The starting design is a 66-residue helical minibinder directed at a NUDIX hydrolase from Burkholderia.

Target sequence: MSRPDPSDFPVRAVPLAPLTKERATIVCHRNGRVLLVARRQALRWTLPGGMIRRGESALDAAHRELQEETGLVGLDLAYFFYVDGSAKRHHVFVAKLPPAKHARAGREIALCRWVRLDAVSHWPTSAPTQRIARQIATLCEQHVGACVALSSLRASR

Starting design: MKKEDKELIRSIVKYAVKEYGLDLKNEDDYIRVYNFAFALYWLMNPDVDLGELDKEVIKQADEVAQ

The predicted pose of the binder on its target:
């Protein structure tokens, strides 16, 4: 079964204000760490991502933003979930960074950093990034602590 | 794929159904459960073969739907 195009998700029936913006956000992970980026002179780190363009699927936006911000191309992306902020919907994807690939700061990005998933809240990160990282960390903890680089087989429960 | 891995995937499928009130007999809900389980398991087990994961998530979702 191929992954659904996020454009197939239901549109809000009655928004308080028009939701004119949807974003693709990517959790690139390796060894229990996730990739954060910071724009020039930005005070806060974010997960890679950006606005979905007119006529662009969320999946295509995720690939484009990764290439633009980090130079990463050709990653497998899995759609995870969406979260709604006050005026934007964030479509969250997961990607694994293979050992042979390296993130590089793109033209608008000053820095790329790898941060432990459970430490993201200790970095000066944007509110959406904190919310997404915290939700994912909670999910990983709820389903047996295999989120960090060490996957442990628990004796059958 | 090991028995423990299959059981983990099944528990994630059941979690998504229960937590988000999804109906696996509804096509859109099935896709949402599939996506959630695939992505969460892959995040937790980054070296899994994605072809095997795809097949196992489908199998577990279908079994839970019955």
């Amino acid at each position: 079964m191929s992954r659904p195009d996020p454009s197939d998700f239901p549109v809000r029936a009655v928004p308080l204000a028009p939701l004119t913006k949807e974003r693709a956000t990517i959790v690139c992970h390796r060894n229990g760490r996730v990739l954060l980026v910071a724009r020039r002179q930005a005070l806060r780190w974010t997960l890679p991502g950006g606005m979905i363009r007119r006529g662009e699927s969320a999946l295509d936006a995720a690939h484009r933003e990764l290439q633009e911000e980090t130079g990463l191309v050709g990653l497998d992306l899995a759609y995870f979930f969406y979260v709604d902020g006050s005026a934007k919907r964030h479509h969250v994807f997961v990607a694994k960074l293979p050992p042979a690939k390296h993130a590089r700061a793109g033209r608008e990005i000053a820095l790329c950093r790898w941060v432990r998933l459970d430490a993201v809240s200790h970095w000066p990160t944007s509110a959406p990034t904190q919310r997404i990282a915290r939700q994912i960390a909670t999910l990983c903890e709820q389903h047996v602590g295999a989120c960090v680089a060490l996957s442990s087989l628990r004796a059958s429960r | 794929m090991k028995k423990e891995d299959k059981e983990l995937i099944r528990s994630i499928v059941k979690y998504a159904v229960k937590e988000y009130g999804l109906d696996l007999k509804n096509e859109d809900d099935y896709i949402r459960v599939y996506n959630f389980a695939f992505a969460l398991y892959w995040l937790m087990n980054p070296d899994v073969d994605l072809g095997e994961l795809d097949k196992e998530v489908i199998k577990q979702a279908d079994e839970v739907a019955q």

The binder's second helix lies across the target's strands around Phe80 and Val94, while its first helix meets a target helix at Leu139 and His143. The loop after the second helix reaches target Lys96. All structures and outcomes here are computed, and none has been confirmed by experiment. Each trial makes replacements in the reference, the best binder so far.

## Trial 1: Pro46

The replacement p.Pro46Ile changes a loop residue that rests against target His29 and Lys96, with a backbone hydrogen bond to the latter. The predicted effect is strongly unfavorable for binding. No reliable pose emerges; the branched side chain may fit this loop poorly.

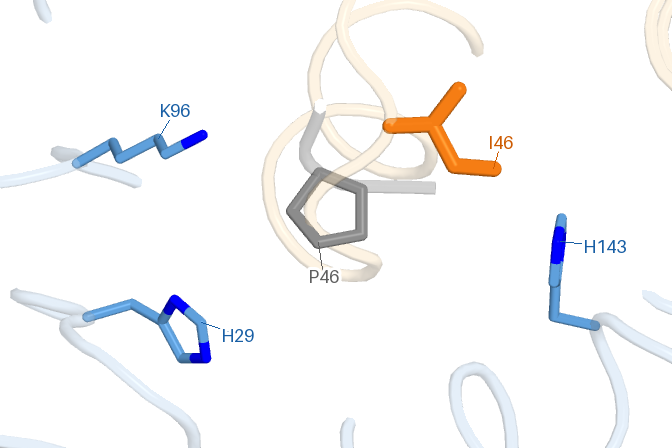
Close-up of p.Pro46Ile, with the old side chain gray, the new one orange, and target His29, Lys96 and His143 blue. Dashes in these pictures mark polar contacts in a single prediction; the text goes by what most predictions agree on, which may be fewer bonds.

## Trial 2: Ala39

In the second helix, p.Ala39Glu replaces a methyl group touching target Phe80. Predicted affinity declines sharply. The binder cannot be placed with confidence, plausibly because a larger, charged group is hard to bury against that ring.

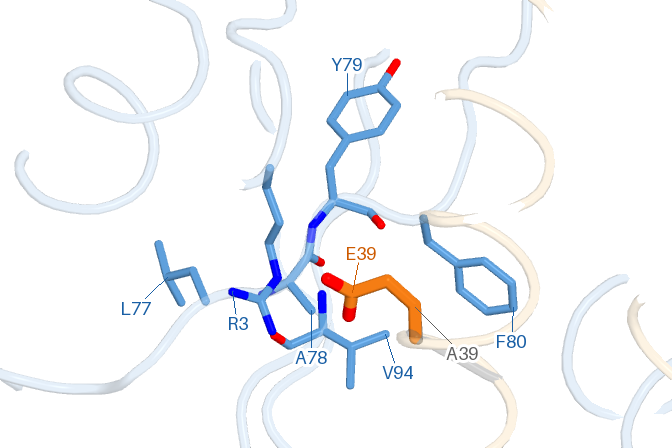
The p.Ala39Glu variant laid onto the earlier pose, near target Ala78, Phe80 and Val94.

## Trial 3: Phe38 and Asp47

This trial combines p.Phe38Gln and p.Asp47Gln. Phe38 touches target Arg3 and Ala78, and Asp47 forms a salt bridge with target Lys96. The variant is expected to associate less readily than the reference. The pose shifts, Gln38 hydrogen-bonds to Lys96, and Gln47 only grazes target Asn31. Losing either the ring or the charge pair could be responsible.

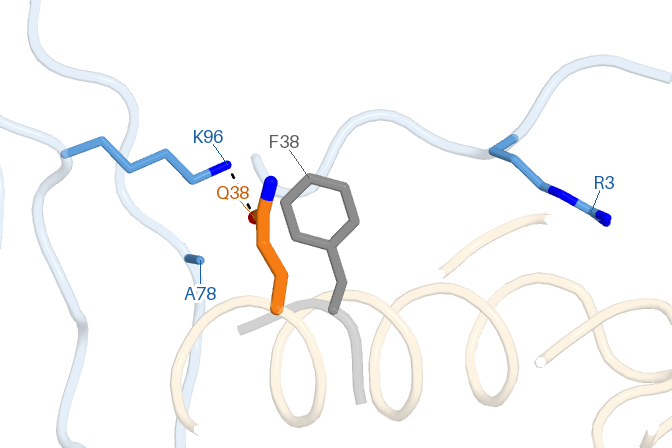
The p.Phe38Gln site with target Arg3, Ala78 and Lys96.

## Trial 4: Tyr15

In the first helix, p.Tyr15Glu removes a residue that lies against target Leu139 and His143 and hydrogen-bonds to Gln142. According to the model, this likely diminishes binding. In a shifted pose, Glu15 hydrogen-bonds to His143, which apparently cannot make up for the ring's broader packing.

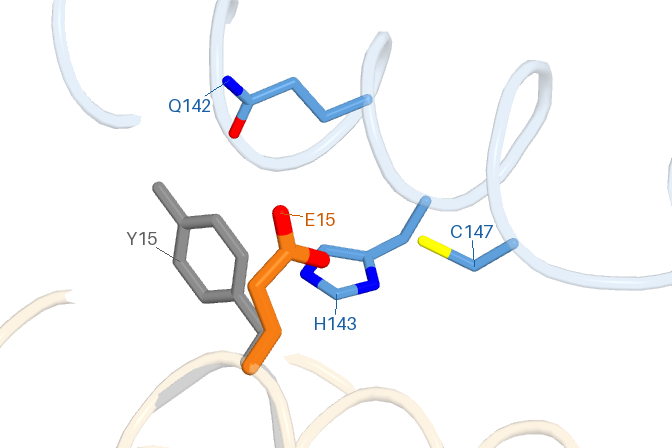
The p.Tyr15Glu site by target Gln142 and His143, with the old binder laid onto the new pose.

## Trial 5: Leu43

The replacement p.Leu43Gln alters a second-helix side chain nestled against target His29, Val94 and Cys140. Its computed effect on binding is highly unfavorable. No dependable pose results, suggesting that this largely nonpolar pocket offers an amide too little in return for shedding water.

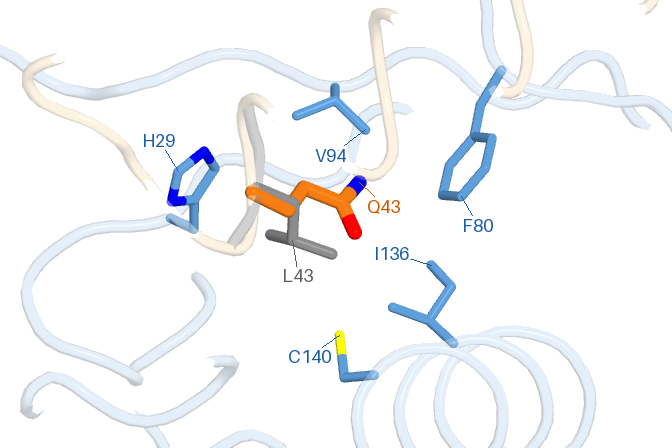
The p.Leu43Gln variant laid onto the earlier pose, near target His29, Val94 and Cys140.

## Trial 6: Ala39 and Trp42

Here p.Ala39Trp accompanies p.Trp42Tyr. Ala39 meets target Phe80, while Trp42 covers target Asp76, Ala78, Val94, Ala95 and Lys96. Modelled affinity falls steeply. The binder shifts: Trp39 takes over much of the old Trp42 surface, and Tyr42 hydrogen-bonds to target His29. Bulk at position 39 may displace the helix, though neither change is isolated.

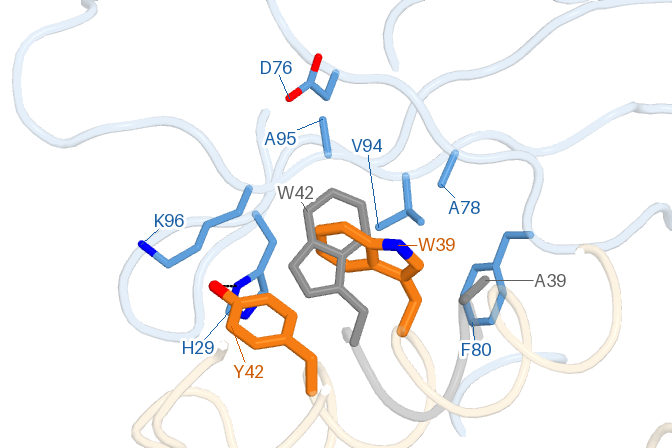
The p.Ala39Trp and p.Trp42Tyr sites with target His29, Phe80, Val94 and Lys96.

## Trial 7: Tyr15 and Ala39

The pair p.Tyr15Arg and p.Ala39Gly changes residues touching the target's Leu139–His143 stretch and Phe80, respectively. Association is predicted to be far weaker than for the reference. The pose is uncertain. Arginine lacks the aromatic ring, and glycine removes a methyl group and tends to loosen helices, so both may contribute.

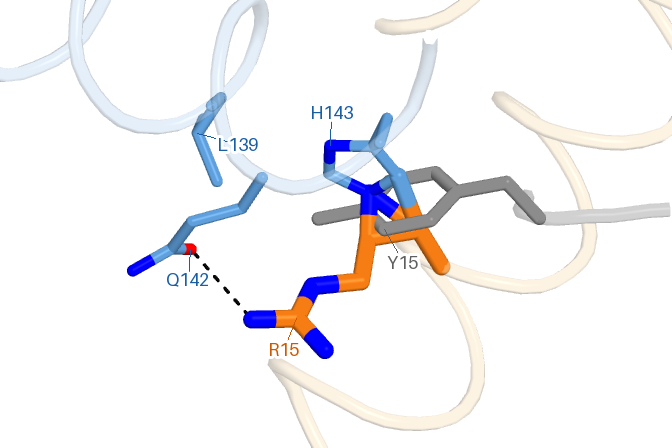
The p.Tyr15Arg site with target Leu139, Gln142 and His143.

## Trial 8: Met44

At the end of the second helix, p.Met44Ile replaces a residue touching target Cys140 and His143. The model indicates that this likely enhances binding, and the variant becomes the reference. Ile44 keeps only the Cys140 contact, so added contacts do not explain the gain. A less flexible hydrophobic side chain may cost less to hold in place.

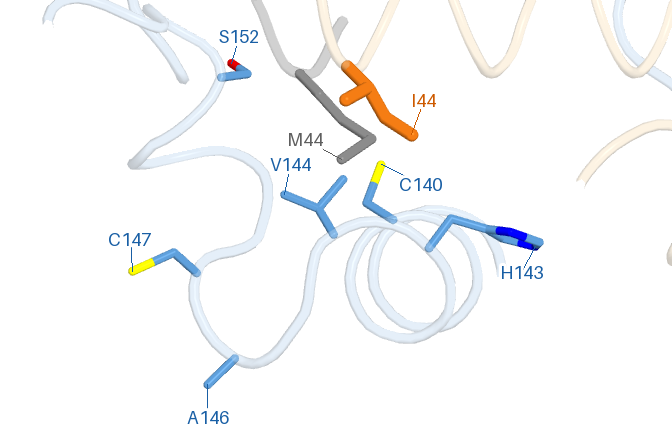
The p.Met44Ile site with target Cys140, His143 and Val144.

## Trial 9: Leu43

The replacement p.Leu43Gln is now made alongside Ile44, removing the leucine that meets target His29, Val94 and Cys140. The predicted effect is again strongly unfavorable. With no credible pose, the pocket seems to reject a polar amide in either background.

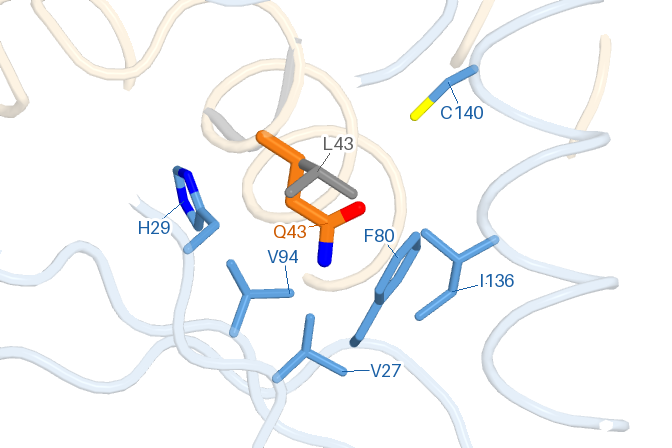
The p.Leu43Gln variant laid onto the earlier pose, near target Val27, His29, Val94 and Cys140.

## Trial 10: Val33 and Leu43

This trial pairs p.Val33Ala, at a position with no steady target contact, with p.Leu43Phe, in the pocket by target His29, Val94 and Cys140. Computed affinity improves, and both replacements enter the reference. The pose shifts, and Phe43 trades Val94 for target Val34, Leu117 and Ile136 while keeping His29 and Cys140. The ring probably fills the pocket better, although a contribution from Ala33, still without steady contact, cannot be excluded.

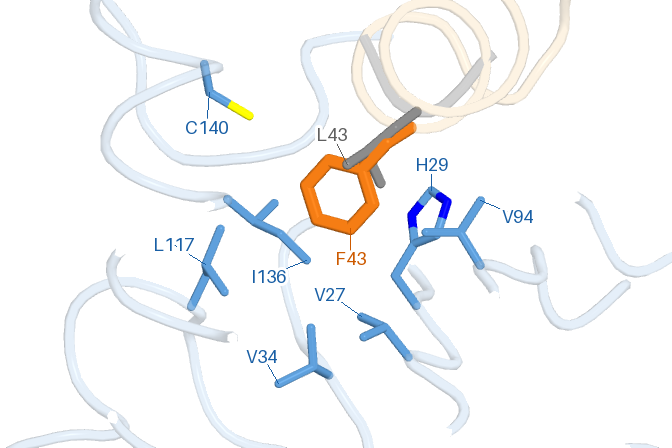
The p.Leu43Phe site with target His29, Val34, Leu117, Ile136 and Cys140.

## Trial 11: Ile12

In the first helix, p.Ile12Met changes a residue lying against target His143. The variant is expected to associate about as readily as the reference, which is retained. Met12 makes the same contact, so either nonpolar chain appears adequate.

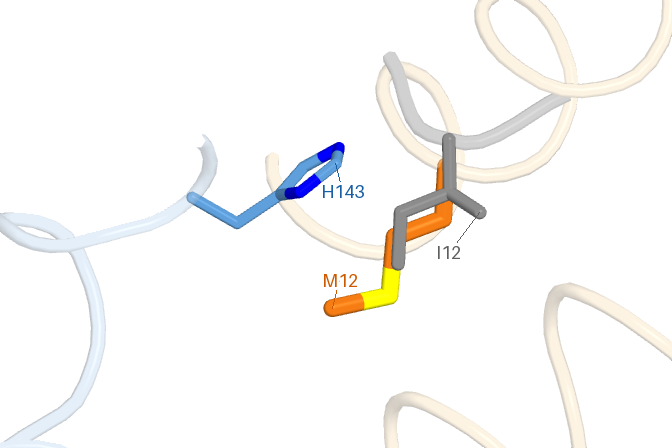
The p.Ile12Met site with target His143.

## Trial 12: Phe36 and Val48

The replacements are p.Phe36Tyr and p.Val48Ile. Phe36 sits against target Phe80, Phe81 and Leu139, whereas Val48, in the loop, has no steady partner. By the model's account, the pair likely diminishes binding. Tyr36 loses Phe81, and Ile48 still makes no steady contact. The added hydroxyl may suit this hydrophobic patch poorly, but it is not tested alone.

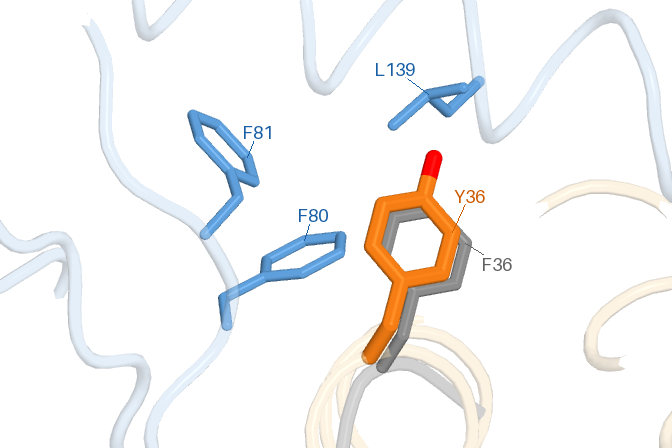
The p.Phe36Tyr site with target Phe80, Phe81 and Leu139.

## Trial 13: Tyr30 and Phe43

Here p.Tyr30Phe, which alters no steady contact, joins p.Phe43Ile, which removes the ring reaching target Val34, Leu117 and Ile136. The modelled effect is unfavorable for binding. Ile43 touches only target Phe80 and Val94, and Phe30 stays clear. An underfilled pocket is the likelier cause.

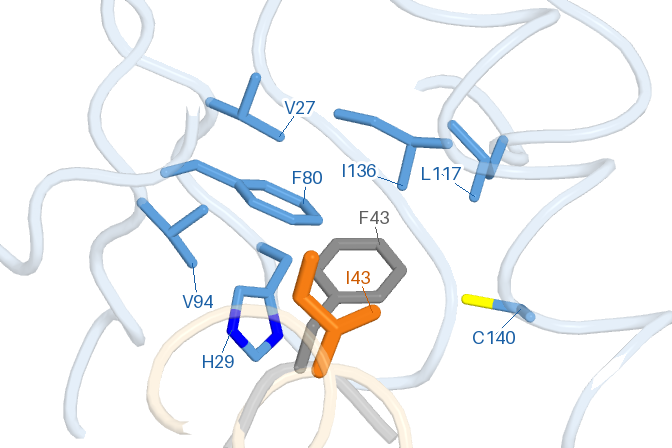
The p.Phe43Ile site with target Phe80, Val94, Leu117 and Ile136.

## Trial 14: Ile12 and Pro46

This variant carries p.Ile12Met, beside target His143, and p.Pro46Ser, beside target His29 and Lys96. Predicted affinity holds steady, and the reference stands. Met12 still meets His143, while Ser46 loses His29 but preserves the packing and backbone hydrogen bond with Lys96. Given the earlier isoleucine result, compactness may matter more here than the proline ring.

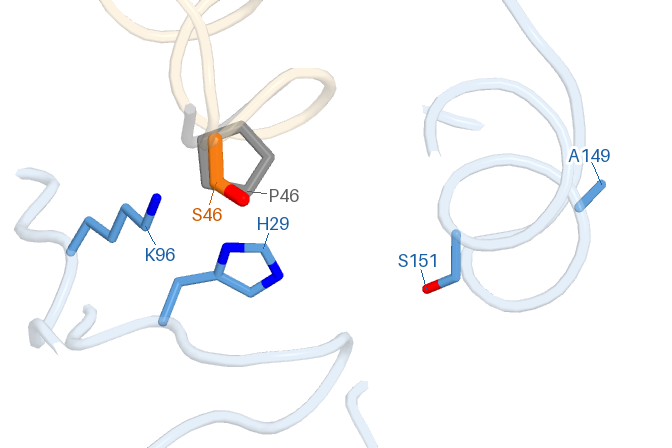
The p.Pro46Ser site with target His29 and Lys96.

## Trial 15: Ile12 and Phe38

The pair p.Ile12Tyr and p.Phe38Met changes residues touching target His143 and Ala78, respectively. The variant is computed to associate far less readily than the reference. Tyr12 keeps His143, but the pose shifts: binder Tyr15 and Leu40 lose that histidine, and Met38 turns to target Phe9. Crowding at position 12 or loss of the ring at 38 could be the cause.

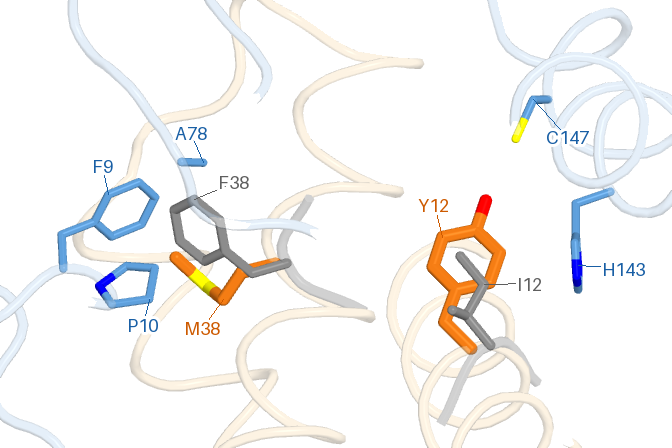
The p.Ile12Tyr and p.Phe38Met sites with target Phe9, Ala78 and His143.

## Trial 16: Trp42 and Asp54

Here p.Trp42Arg removes the indole spanning target Asp76, Ala78 and Val94 to Lys96, and p.Asp54Glu lengthens a third-helix residue with no steady contact. The model suggests greatly diminished binding. In the shifted pose, Arg42 keeps only Asp76, now through a salt bridge, and binder Pro46 loses its hydrogen bond to Lys96. Glu54 approaches the like-charged target Asp5. Lost packing and repulsion may both contribute.

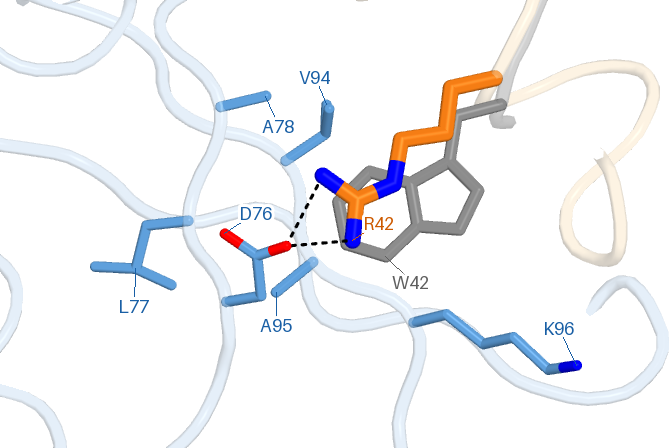
The p.Trp42Arg site with target Asp76, Ala78, Val94 and Lys96.

## Trial 17: Ile12 and Ile31

This trial combines p.Ile12Met, against target His143, with p.Ile31Val, at a second-helix position lacking a steady partner. The predicted effect is neutral, leaving the reference unchanged. Met12 retains His143 and Val31 merely brushes target Ala13, consistent with a largely undisturbed interface.

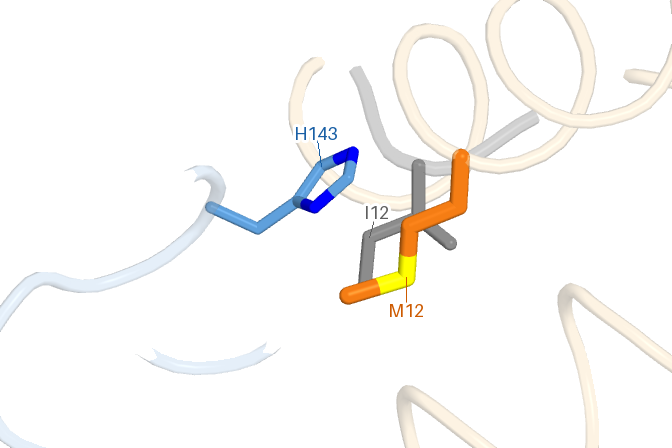
The p.Ile12Met site beside target His143.

## Trial 18: Phe38 and Ile44

The replacements are p.Phe38Met and p.Ile44Arg. In the current reference, Phe38 touches target Ala78 and Ile44 touches target Val144. Computed affinity drops sharply, and no trustworthy pose is found. Charge may be unwelcome at the nonpolar contact of position 44, but Met38 also appeared in an earlier large decline.

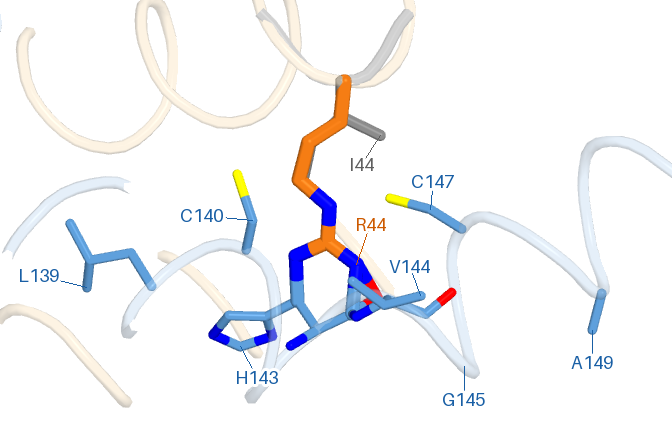
The p.Ile44Arg site with target Cys140, His143 and Val144.

## Trial 19: Phe38 and Asp54

Here p.Phe38Asn removes the ring on target Ala78, and p.Asp54Tyr changes a residue with no steady contact. Association is expected to be much weaker than for the reference. The pose shifts, Asn38 finds no lasting partner, and Tyr54 meets target Pro6. Every variant lacking Phe38 fares worse, which suggests the ring matters, although each carries a second replacement.

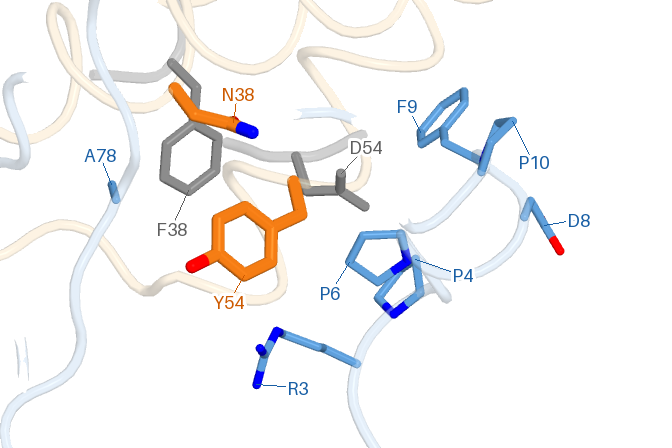
The p.Phe38Asn and p.Asp54Tyr sites with target Pro6, Phe9 and Ala78.

## What the predictions favor

The best design is the trial 10 variant, carrying p.Val33Ala, p.Leu43Phe and p.Met44Ile. Its interface is modelled with confidence, and it is predicted to bind far better than the starting design.

Final design: MKKEDKELIRSIVKYAVKEYGLDLKNEDDYIRAYNFAFALYWFINPDVDLGELDKEVIKQADEVAQ

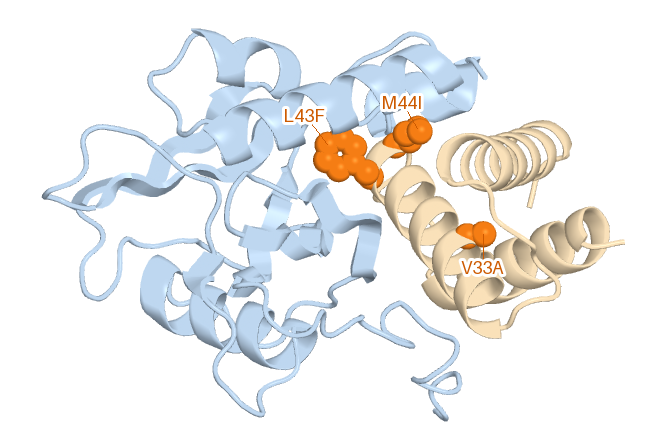
The final complex, with the target pale blue, the binder pale orange, and side chains that differ from the start as orange spheres.

Against this target, the predictions favor a largely hydrophobic face on the binder's second helix. Phenylalanine at position 43 fills the pocket lined by target His29, Val34, Leu117, Ile136 and Cys140, with isoleucine preferred to methionine at 44. Binder Phe36, Ala39 and Leu40 gather around target Phe80, while Phe38 and Trp42 cover the neighboring strand surface. On the first helix, Tyr15 and either isoleucine or methionine at 12 suit target His143. In the loop, a compact residue at 46 keeps the backbone hydrogen bond to target Lys96, and Asp47 supplies a salt bridge.

The predictions disfavor glutamine at 43, charged side chains at 15 and 39, and isoleucine at 46. Paired replacements also caution against resizing Ala39, giving up the rings at 38 and 42, or adding a hydroxyl at 36 or charge at 44. In these variants, a new hydrogen bond or salt bridge does not appear to repay lost nonpolar packing.